The binder in this walk-through covers a patch of β-strands and neighbouring loops, where aromatic and aliphatic side chains lie among exposed backbone groups and a few positive charges. The patch belongs to a RelE/ParE family toxin of a type II toxin-antitoxin system from an Elusimicrobiota bacterium, and the sequence used may be just one domain of that protein.

Target: MFKVIYYVSPRGENFVRDFILSLPEKVGSKVAEHIKYLSLTGPLAKPRYACYLGDKIFELRVSFAHYEPRVLYFFHARGIVLTHGFLKKTRAVPPEEIERAKRIKDGFQ

The binder is a nanobody of 115 residues, which starts as: QVQLVESGGGLVQAGGSLRLSCAASGFKVEDTIMYWYRQAPGKEREWVAAILPDGDFTEYADSVKGRFTISRDNAKNTVYLQMNSLKPEDTAVYYCYVNNREEYWGQGTQVTVSA

Modelled complex:
């Protein structure tokens, strides 16, 4: 079981929690379920649910109804740090989302 | 292009040791999770070991803990599986694996452990 850390910005912003709360209730619940799954599986999460995106950034994949939420994360000190979430509208994760997660990772130390 | 090439398999007596290698190209092994899986005849493919990109943190299947060690050499872009105290039930084709946007498997290398 891996510790899951929700990134909190210096201003106190919890981007993943805010993202979940911005979704329809059932969609947000599905995201929370997948975060729990990630904490239980860590590096063993099935490819359907997790994928490496480059630059040490990973995506947690959710598909429910016609929504495709994504939560980006990285590994740190045998833990998982969730950076932020977004709804995927294209086939590929937009480069700007990967860059945002990288900036959070690089500043997290 | 992502490519994984395993080597080092062979025939060994029970109690013996082997070191498997997985040479990778198209990405850096230090930047992602690298895995070993195995598949015995007539059985489903099963996970064996993983090495995480953050430091040298490793995970093992219960059946191999204490006997197998996963490691990597970043300069050679190569992942290793050191297998000690081998048992006949370790007989399988061993596969290197990465999920780098898509799933990539090596060709596999046969390990046969005789009684």
């Amino acid at each position: 079981m891996f510790k899951v850390i929700y990134y909190v910005s210096p201003r106190g912003e919890n981007f993943v929690r805010d993202f979940i709360l911005s979704l329809p209730e059932k969609v947000g619940s599905k995201v929370a379920e997948h975060i729990k799954y990630l904490s239980l599986t860590g590096p063993l999460a099935k490819p359907r649910y997790a994928c490496y995106l480059g630059d040490k950034i990973f995506e947690l994949r959710v598909s429910f109804a016609h929504y495709e939420p994504r939560v980006l994360y990285f590994f740190h000190a045998r833990g998982i740090v969730l950076t932020h979430g977004f709804l995927k509208k294209t086939r590929a994760v937009p480069p700007e989302e990967i860059e945002r997660a990288k900036r959070i990772k690089d500043g997290f130390q | 292009q992502v490519q994984l090439v395993e080597s080092g398999g062979g025939l060994v007596q029970a109690g013996g040791s082997l070191r498997l290698s997985c040479a990778a190209s198209g990405f850096k092994v230090e930047d992602t999770i690298m895995y070993w899986y195995r598949q015995a005849p007539g059985k489903e493919r099963e996970w064996v070991a993983a090495i995480l990109p953050d430091g040298d943190f490793t995970e093992y299947a219960d059946s191999v803990k204490g006997r197998f060690t996963i490691s990597r050499d970043n300069a050679k872009n190569t992942v290793y599986l050191q297998m000690n105290s081998l048992k006949p039930e370790d007989t399988a084709v061993y596969y290197c694996y990465v999920n780098n946007r898509e799933e990539y498997w090596g060709q596999g290398t046969q390990v046969t452990v005789s009684a």

Numbering runs sequentially along each chain and follows no antibody scheme. Every structure and binding effect described here is computed, and none is measured. Each mutant is made from the running best and compared with it.

We begin with proline in place of the binder's Tyr97, a CDR3 residue that only grazes target Pro47. The mutant is predicted to bind worse. Proline makes no lasting contact, and binder Tyr35 loses its packing against target Leu44. Tyr97 may help support neighbouring side chains, and proline may also strain the backbone here. We keep the starting design.

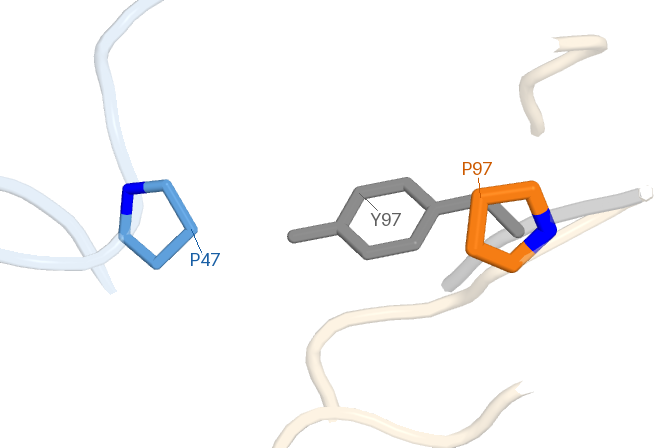
Proline in place of binder Tyr97 near target Pro47, with the old side chain gray, the new one orange and target residues blue. Only one of the repeated predictions is pictured each time, with dashes for its possible hydrogen bonds; the text goes by what most predictions agree on, which may be fewer bonds.

In CDR2, the binder's Phe57 rests against target Ala77 and Arg78. With asparagine in its place, the design ranks higher and becomes the running best. Asn57 still packs against Arg78, and binder Asp54 gains a hydrogen bond to that arginine's backbone. A compact polar amide probably suits this charged loop better than a phenyl ring does.

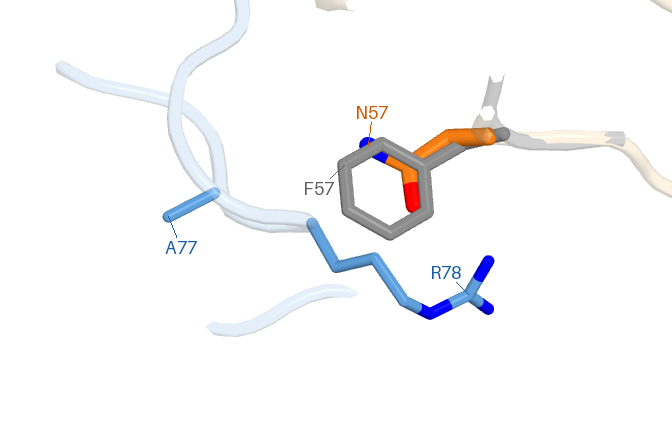
Asparagine in place of binder Phe57, beside target Ala77 and Arg78.

Next comes serine in place of the binder's Asp54, a CDR2 residue that touches target Phe75 and hydrogen-bonds to the backbone of Ala77 and Arg78. The ranking is about the same, so Asp54 stays. Serine lies against target Phe75, His76 and Ala77 and keeps the bond to Ala77, whose backbone also gains a bond from binder Asn57. A short polar group seems sufficient, even without a charge.

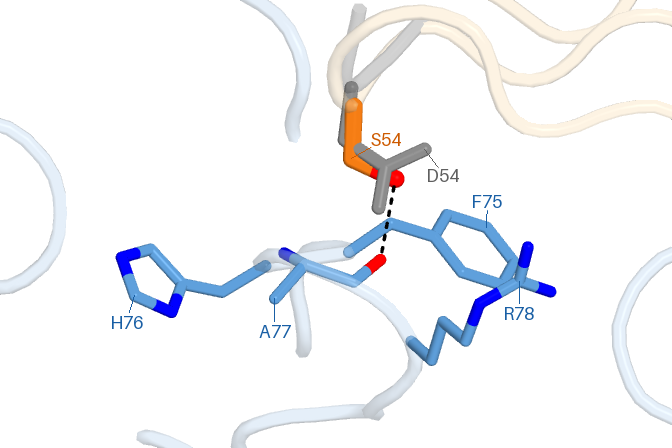
Serine in place of binder Asp54, with target Phe75, His76, Ala77 and Arg78.

The binder's Arg101, in CDR3, pairs backbone to backbone with target Tyr52, while its side chain packs on target Leu53 and hydrogen-bonds to that residue's backbone. Glycine in its place makes predicted binding far weaker and is discarded. No reliable binding arrangement emerges. Glycine removes the side chain and loosens the main chain, which could undo the pairing with the target strand.

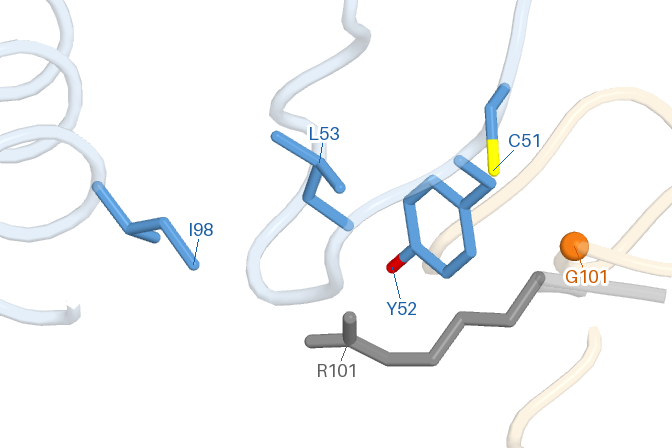
Glycine in place of binder Arg101, near target Cys51, Tyr52, Leu53 and Ile98.

One position earlier, we have phenylalanine in place of the binder's Asn100, which touches only target Tyr52. This mutant is predicted to bind better and takes over as the running best. The ring extends across target Tyr52, Leu53 and Gly54, although binder Asp31 loses its backbone hydrogen bond to Tyr52 and binder Tyr35 leaves target Leu44. Glycine leaves room for a flat ring to approach the strand, and the wider coverage apparently outweighs those losses.

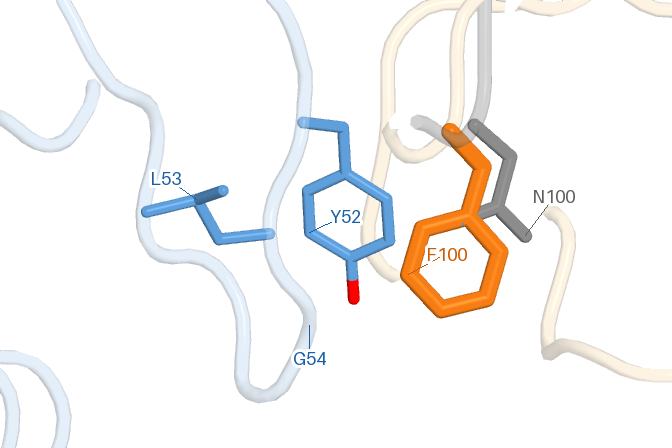
Phenylalanine in place of binder Asn100, against target Tyr52, Leu53 and Gly54.

Back in CDR2, the binder's Pro53 sits against target Phe58 and Phe75. Tyrosine in its place ranks far lower and is dropped. The tyrosine keeps both partners, reaches target Lys56 and hydrogen-bonds to the Phe75 backbone. Binder Asp31 regains its bond to target Tyr52 but loses Lys56, while binder Asp54 and Asn57 lose their packing on target Phe75 and Arg78. The bulky ring probably displaces its neighbours, and the loop may miss proline's rigidity.

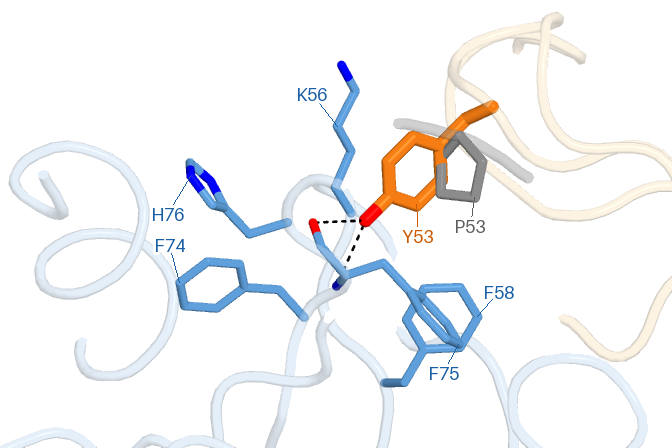
Tyrosine in place of binder Pro53, among target Lys56, Phe58, Phe74, Phe75 and His76.

Another mutant has glutamine in place of the binder's Asp54, which in the running best touches target Phe75 and bonds to the Ala77 backbone. Predicted binding is weaker, and aspartate remains. Glutamine merely packs against target His76, and binder Asn57 comes away from target Arg78. Since serine was tolerated, the extra length is a likelier problem than the missing charge.

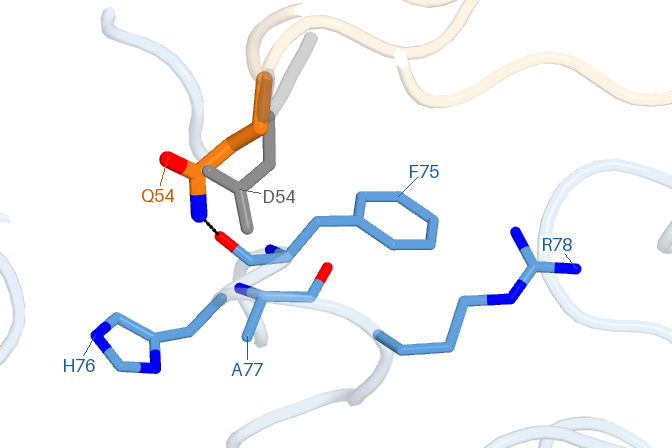
Glutamine in place of binder Asp54, with target Phe75, His76, Ala77 and Arg78.

Two binder substitutions now come together: isoleucine in place of Tyr35 in CDR1, and tryptophan in place of Leu52 in CDR2. Tyr35 packs on target Pro43 and hydrogen-bonds to its backbone, while Leu52 contacts target Phe2, Pro43 and Phe75. The pair ranks better, and both are carried forward. Trp52 keeps leucine's partners, whereas Ile35 only brushes target Pro43 and Leu44. Binder Pro53 loses its packing on target Phe58 and Phe75, and binder Asp54 also eases off Phe75. The indole may fill this hydrophobic patch more fully, but this mutant cannot separate the two effects.

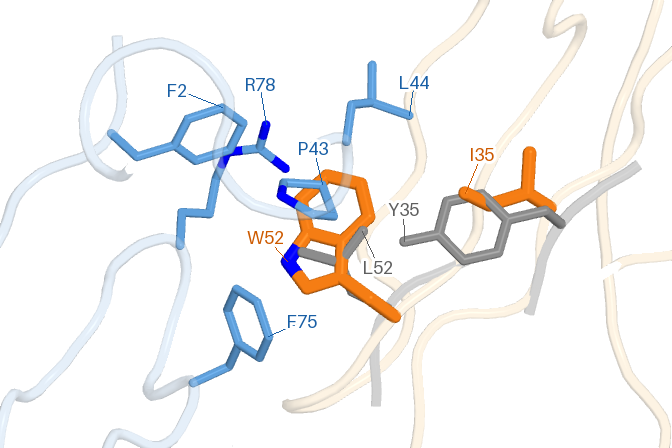
Tryptophan in place of binder Leu52 and isoleucine in place of binder Tyr35, with target Phe2, Pro43, Leu44, Phe75 and Arg78.

The binder's Asn57 now both packs against target Arg78 and hydrogen-bonds to it. Isoleucine in its place is predicted to bind far worse, so asparagine stays. The complex cannot be modelled with confidence. Isoleucine offers arginine no polar partner, and its branching next to the backbone may fit this loop poorly.

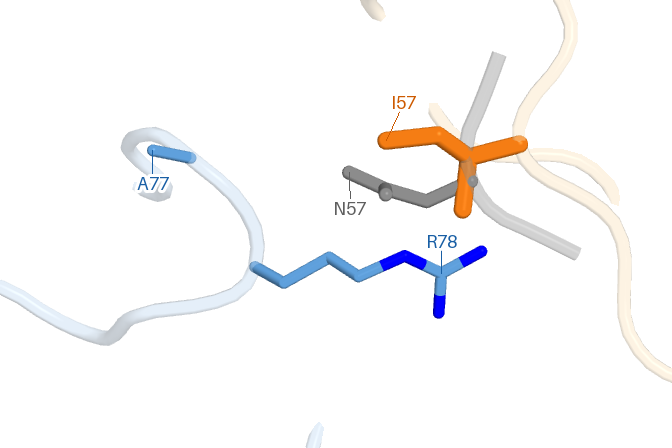
Isoleucine in place of binder Asn57, beside target Ala77 and Arg78.

In CDR1 we turn to methionine in place of the binder's Ile33, which nestles among target Pro43, Phe58 and Phe75. The mutant ranks far worse and is set aside. Its position on the target is uncertain, so there are no new contacts to interpret. Both side chains are hydrophobic, which suggests that the compact, branched shape of isoleucine matters.

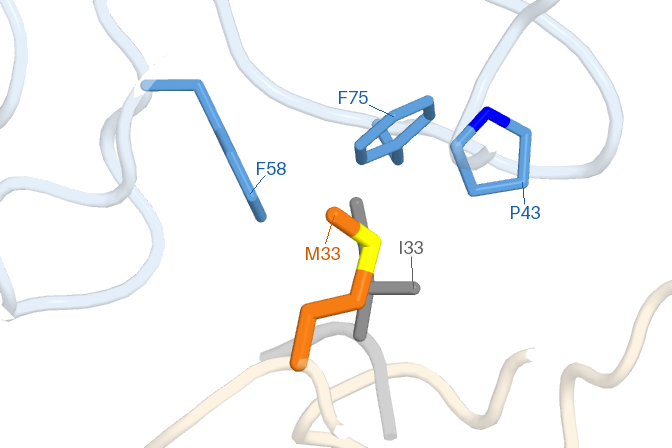
Methionine in place of binder Ile33, among target Pro43, Phe58 and Phe75.

A double mutant in the binder's CDR3 carries valine in place of Phe100 and methionine in place of Arg101. Phe100 covers target Tyr52, Leu53 and Gly54, and Arg101 holds target Tyr52 and Leu53 and now also makes a backbone hydrogen bond to target Arg61. Predicted binding is far weaker, and neither substitution is kept. No dependable model of the complex results. Valine covers less surface and methionine lacks arginine's hydrogen-bond donors, so either or both could be responsible.

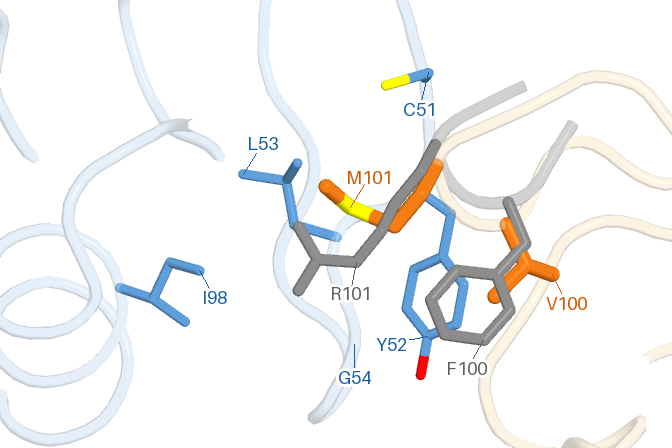
Valine in place of binder Phe100 and methionine in place of binder Arg101, laid onto the earlier design's pose near target Cys51, Tyr52, Leu53, Gly54 and Ile98.

Tyrosine in place of the binder's Ile35 restores the original CDR1 residue, at a position now only lightly touching target Pro43 and Leu44. This design ranks far lower, and Ile35 stays. The prediction settles on no convincing arrangement. Tyrosine was accommodated alongside binder Leu52, so it probably competes for space with the larger Trp52. Isoleucine's value may lie in the room it leaves.

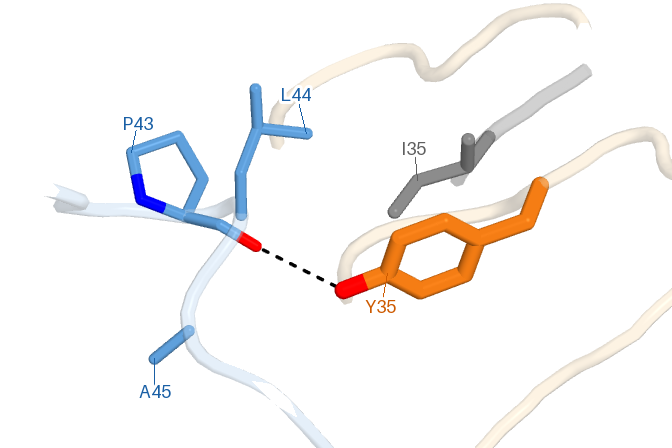
Tyrosine in place of binder Ile35, near target Pro43, Leu44 and Ala45.

The next mutant combines tryptophan in place of the binder's Ala50, a CDR2 residue that skims target Leu44, with methionine in place of the binder's Glu103, a CDR3 residue lying against target Pro47. It is predicted to bind far worse and is not kept. Its placement on the target is unreliable. Crowding by the tryptophan is plausible, but the loss of glutamate could matter too, and neither is tested alone.

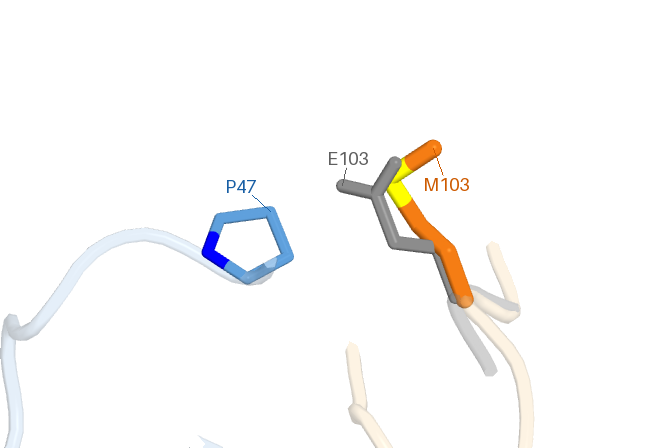
Methionine in place of binder Glu103, laid onto the earlier design's pose beside target Pro47.

Alanine in place of the binder's Phe100 removes the ring that spans target Tyr52, Leu53 and Gly54. The mutant ranks far worse, so Phe100 remains. Alanine hardly reaches Tyr52. Binder Asn99 loses its packing on target Cys51 and its backbone pairing with Tyr52, while binder Arg101 picks up Cys51 but loses its bond to target Arg61. Besides covering surface, the ring appears to keep CDR3 seated on the strand.

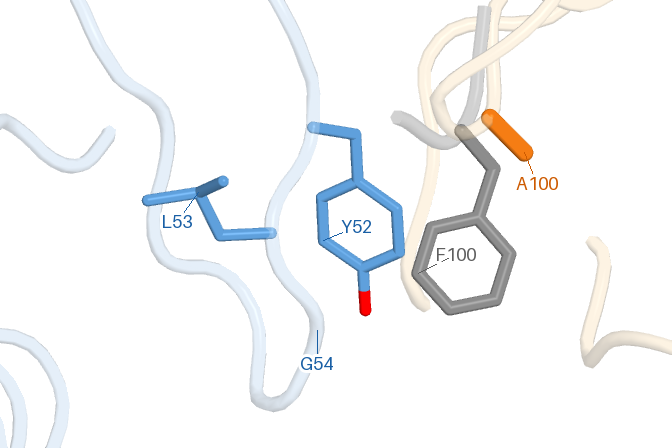
Alanine in place of binder Phe100, with target Tyr52, Leu53 and Gly54.

We return to the binder's Asn57, packed and hydrogen-bonded against target Arg78, with serine in its place. Predicted binding is weaker, and the running best is unchanged. Serine scarcely touches Arg78. Binder Pro53 regains target Phe58, and binder Asp54 regains target Phe75 and the Arg78 backbone, but these gains do not compensate. Polarity alone seems insufficient, probably because serine is too short.

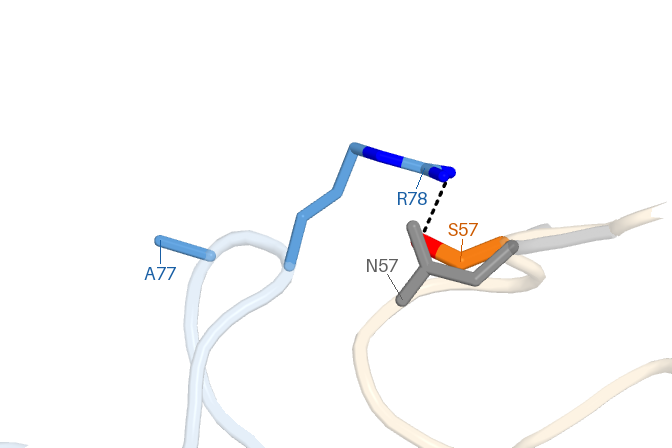
Serine in place of binder Asn57, beside target Ala77 and Arg78.

In CDR3, the binder's Asn99 hydrogen-bonds to the backbone of target Ala50, packs on target Cys51 and pairs backbone to backbone with target Tyr52. With proline in its place, the design ranks far lower and is discarded. No trustworthy complex is predicted. Proline has neither a polar side chain nor a backbone NH, and its ring restricts the main chain, all of which could disrupt these bonds.

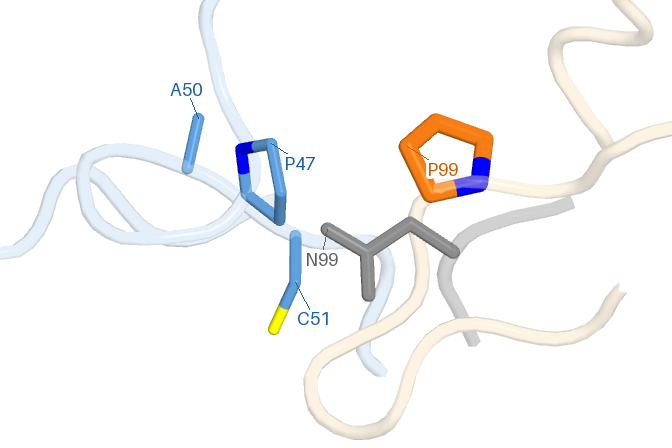
Proline in place of binder Asn99, laid onto the earlier design's pose near target Pro47, Ala50 and Cys51.

Now consider serine in place of the binder's Asp54 together with isoleucine in place of its Phe100. Asp54 at this stage only grazes target Phe75, His76 and Ala77, while Phe100 spans target Tyr52, Leu53 and Gly54. The pair is predicted to bind worse and is not adopted. Ser54 hydrogen-bonds to the Ala77 backbone, but Ile100 reaches only Tyr52. Serine made little difference in an earlier design, so the missing ring is the likelier cause, though it is not isolated here.

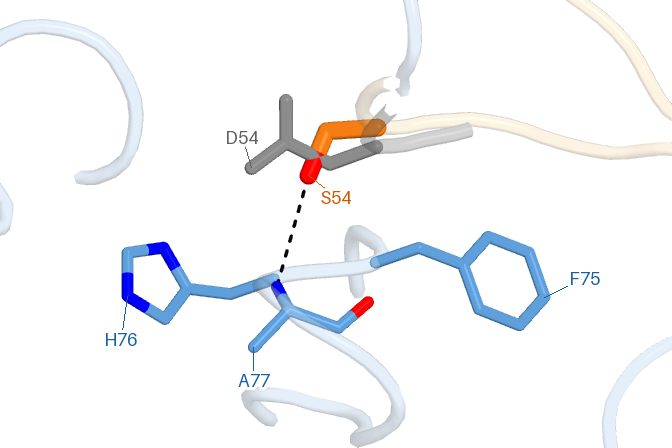
Serine in place of binder Asp54, with target Phe75, His76 and Ala77.

The best design overall has isoleucine in place of Tyr35, tryptophan in place of Leu52, asparagine in place of Phe57 and phenylalanine in place of Asn100. It ranks far higher than the start, and its interface is predicted with confidence.

Its sequence is: QVQLVESGGGLVQAGGSLRLSCAASGFKVEDTIMIWYRQAPGKEREWVAAIWPDGDNTEYADSVKGRFTISRDNAKNTVYLQMNSLKPEDTAVYYCYVNFREEYWGQGTQVTVSA

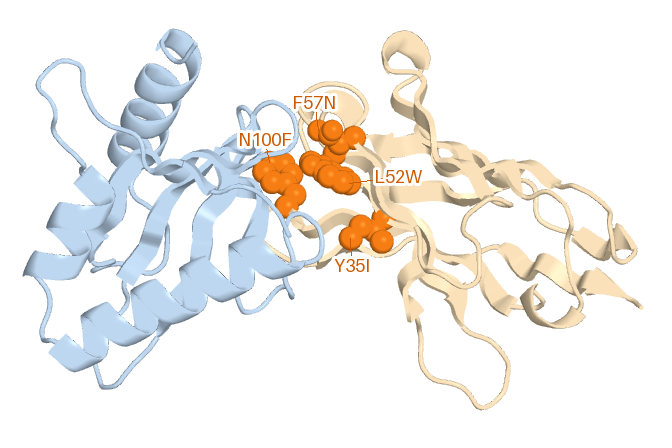
The whole final complex, with the target pale blue, the binder pale orange and the side chains that differ from the start shown as orange spheres.

The predictions favor a binder that engages three parts of this target. Along the target strand from Ala50 to Gly54, they favor backbone pairing and side-chain hydrogen bonds from binder Asn99 and Arg101, with an aromatic ring at position 100 between them. On the hydrophobic patch of target Phe2, Pro43, Phe58 and Phe75, they favor binder Ile33 and Trp52, with the compact Ile35 alongside. At the target's Ala77 and Arg78 loop, they favor an amide at binder position 57 and a short polar residue at 54.

The predictions disfavor proline at binder positions 97 and 99, glycine at 101, and small or aliphatic replacements for Phe100. They also count against methionine at 33, tyrosine at 53, glutamine at 54, a hydrophobic or shorter residue at 57, and tyrosine at 35 when tryptophan occupies 52.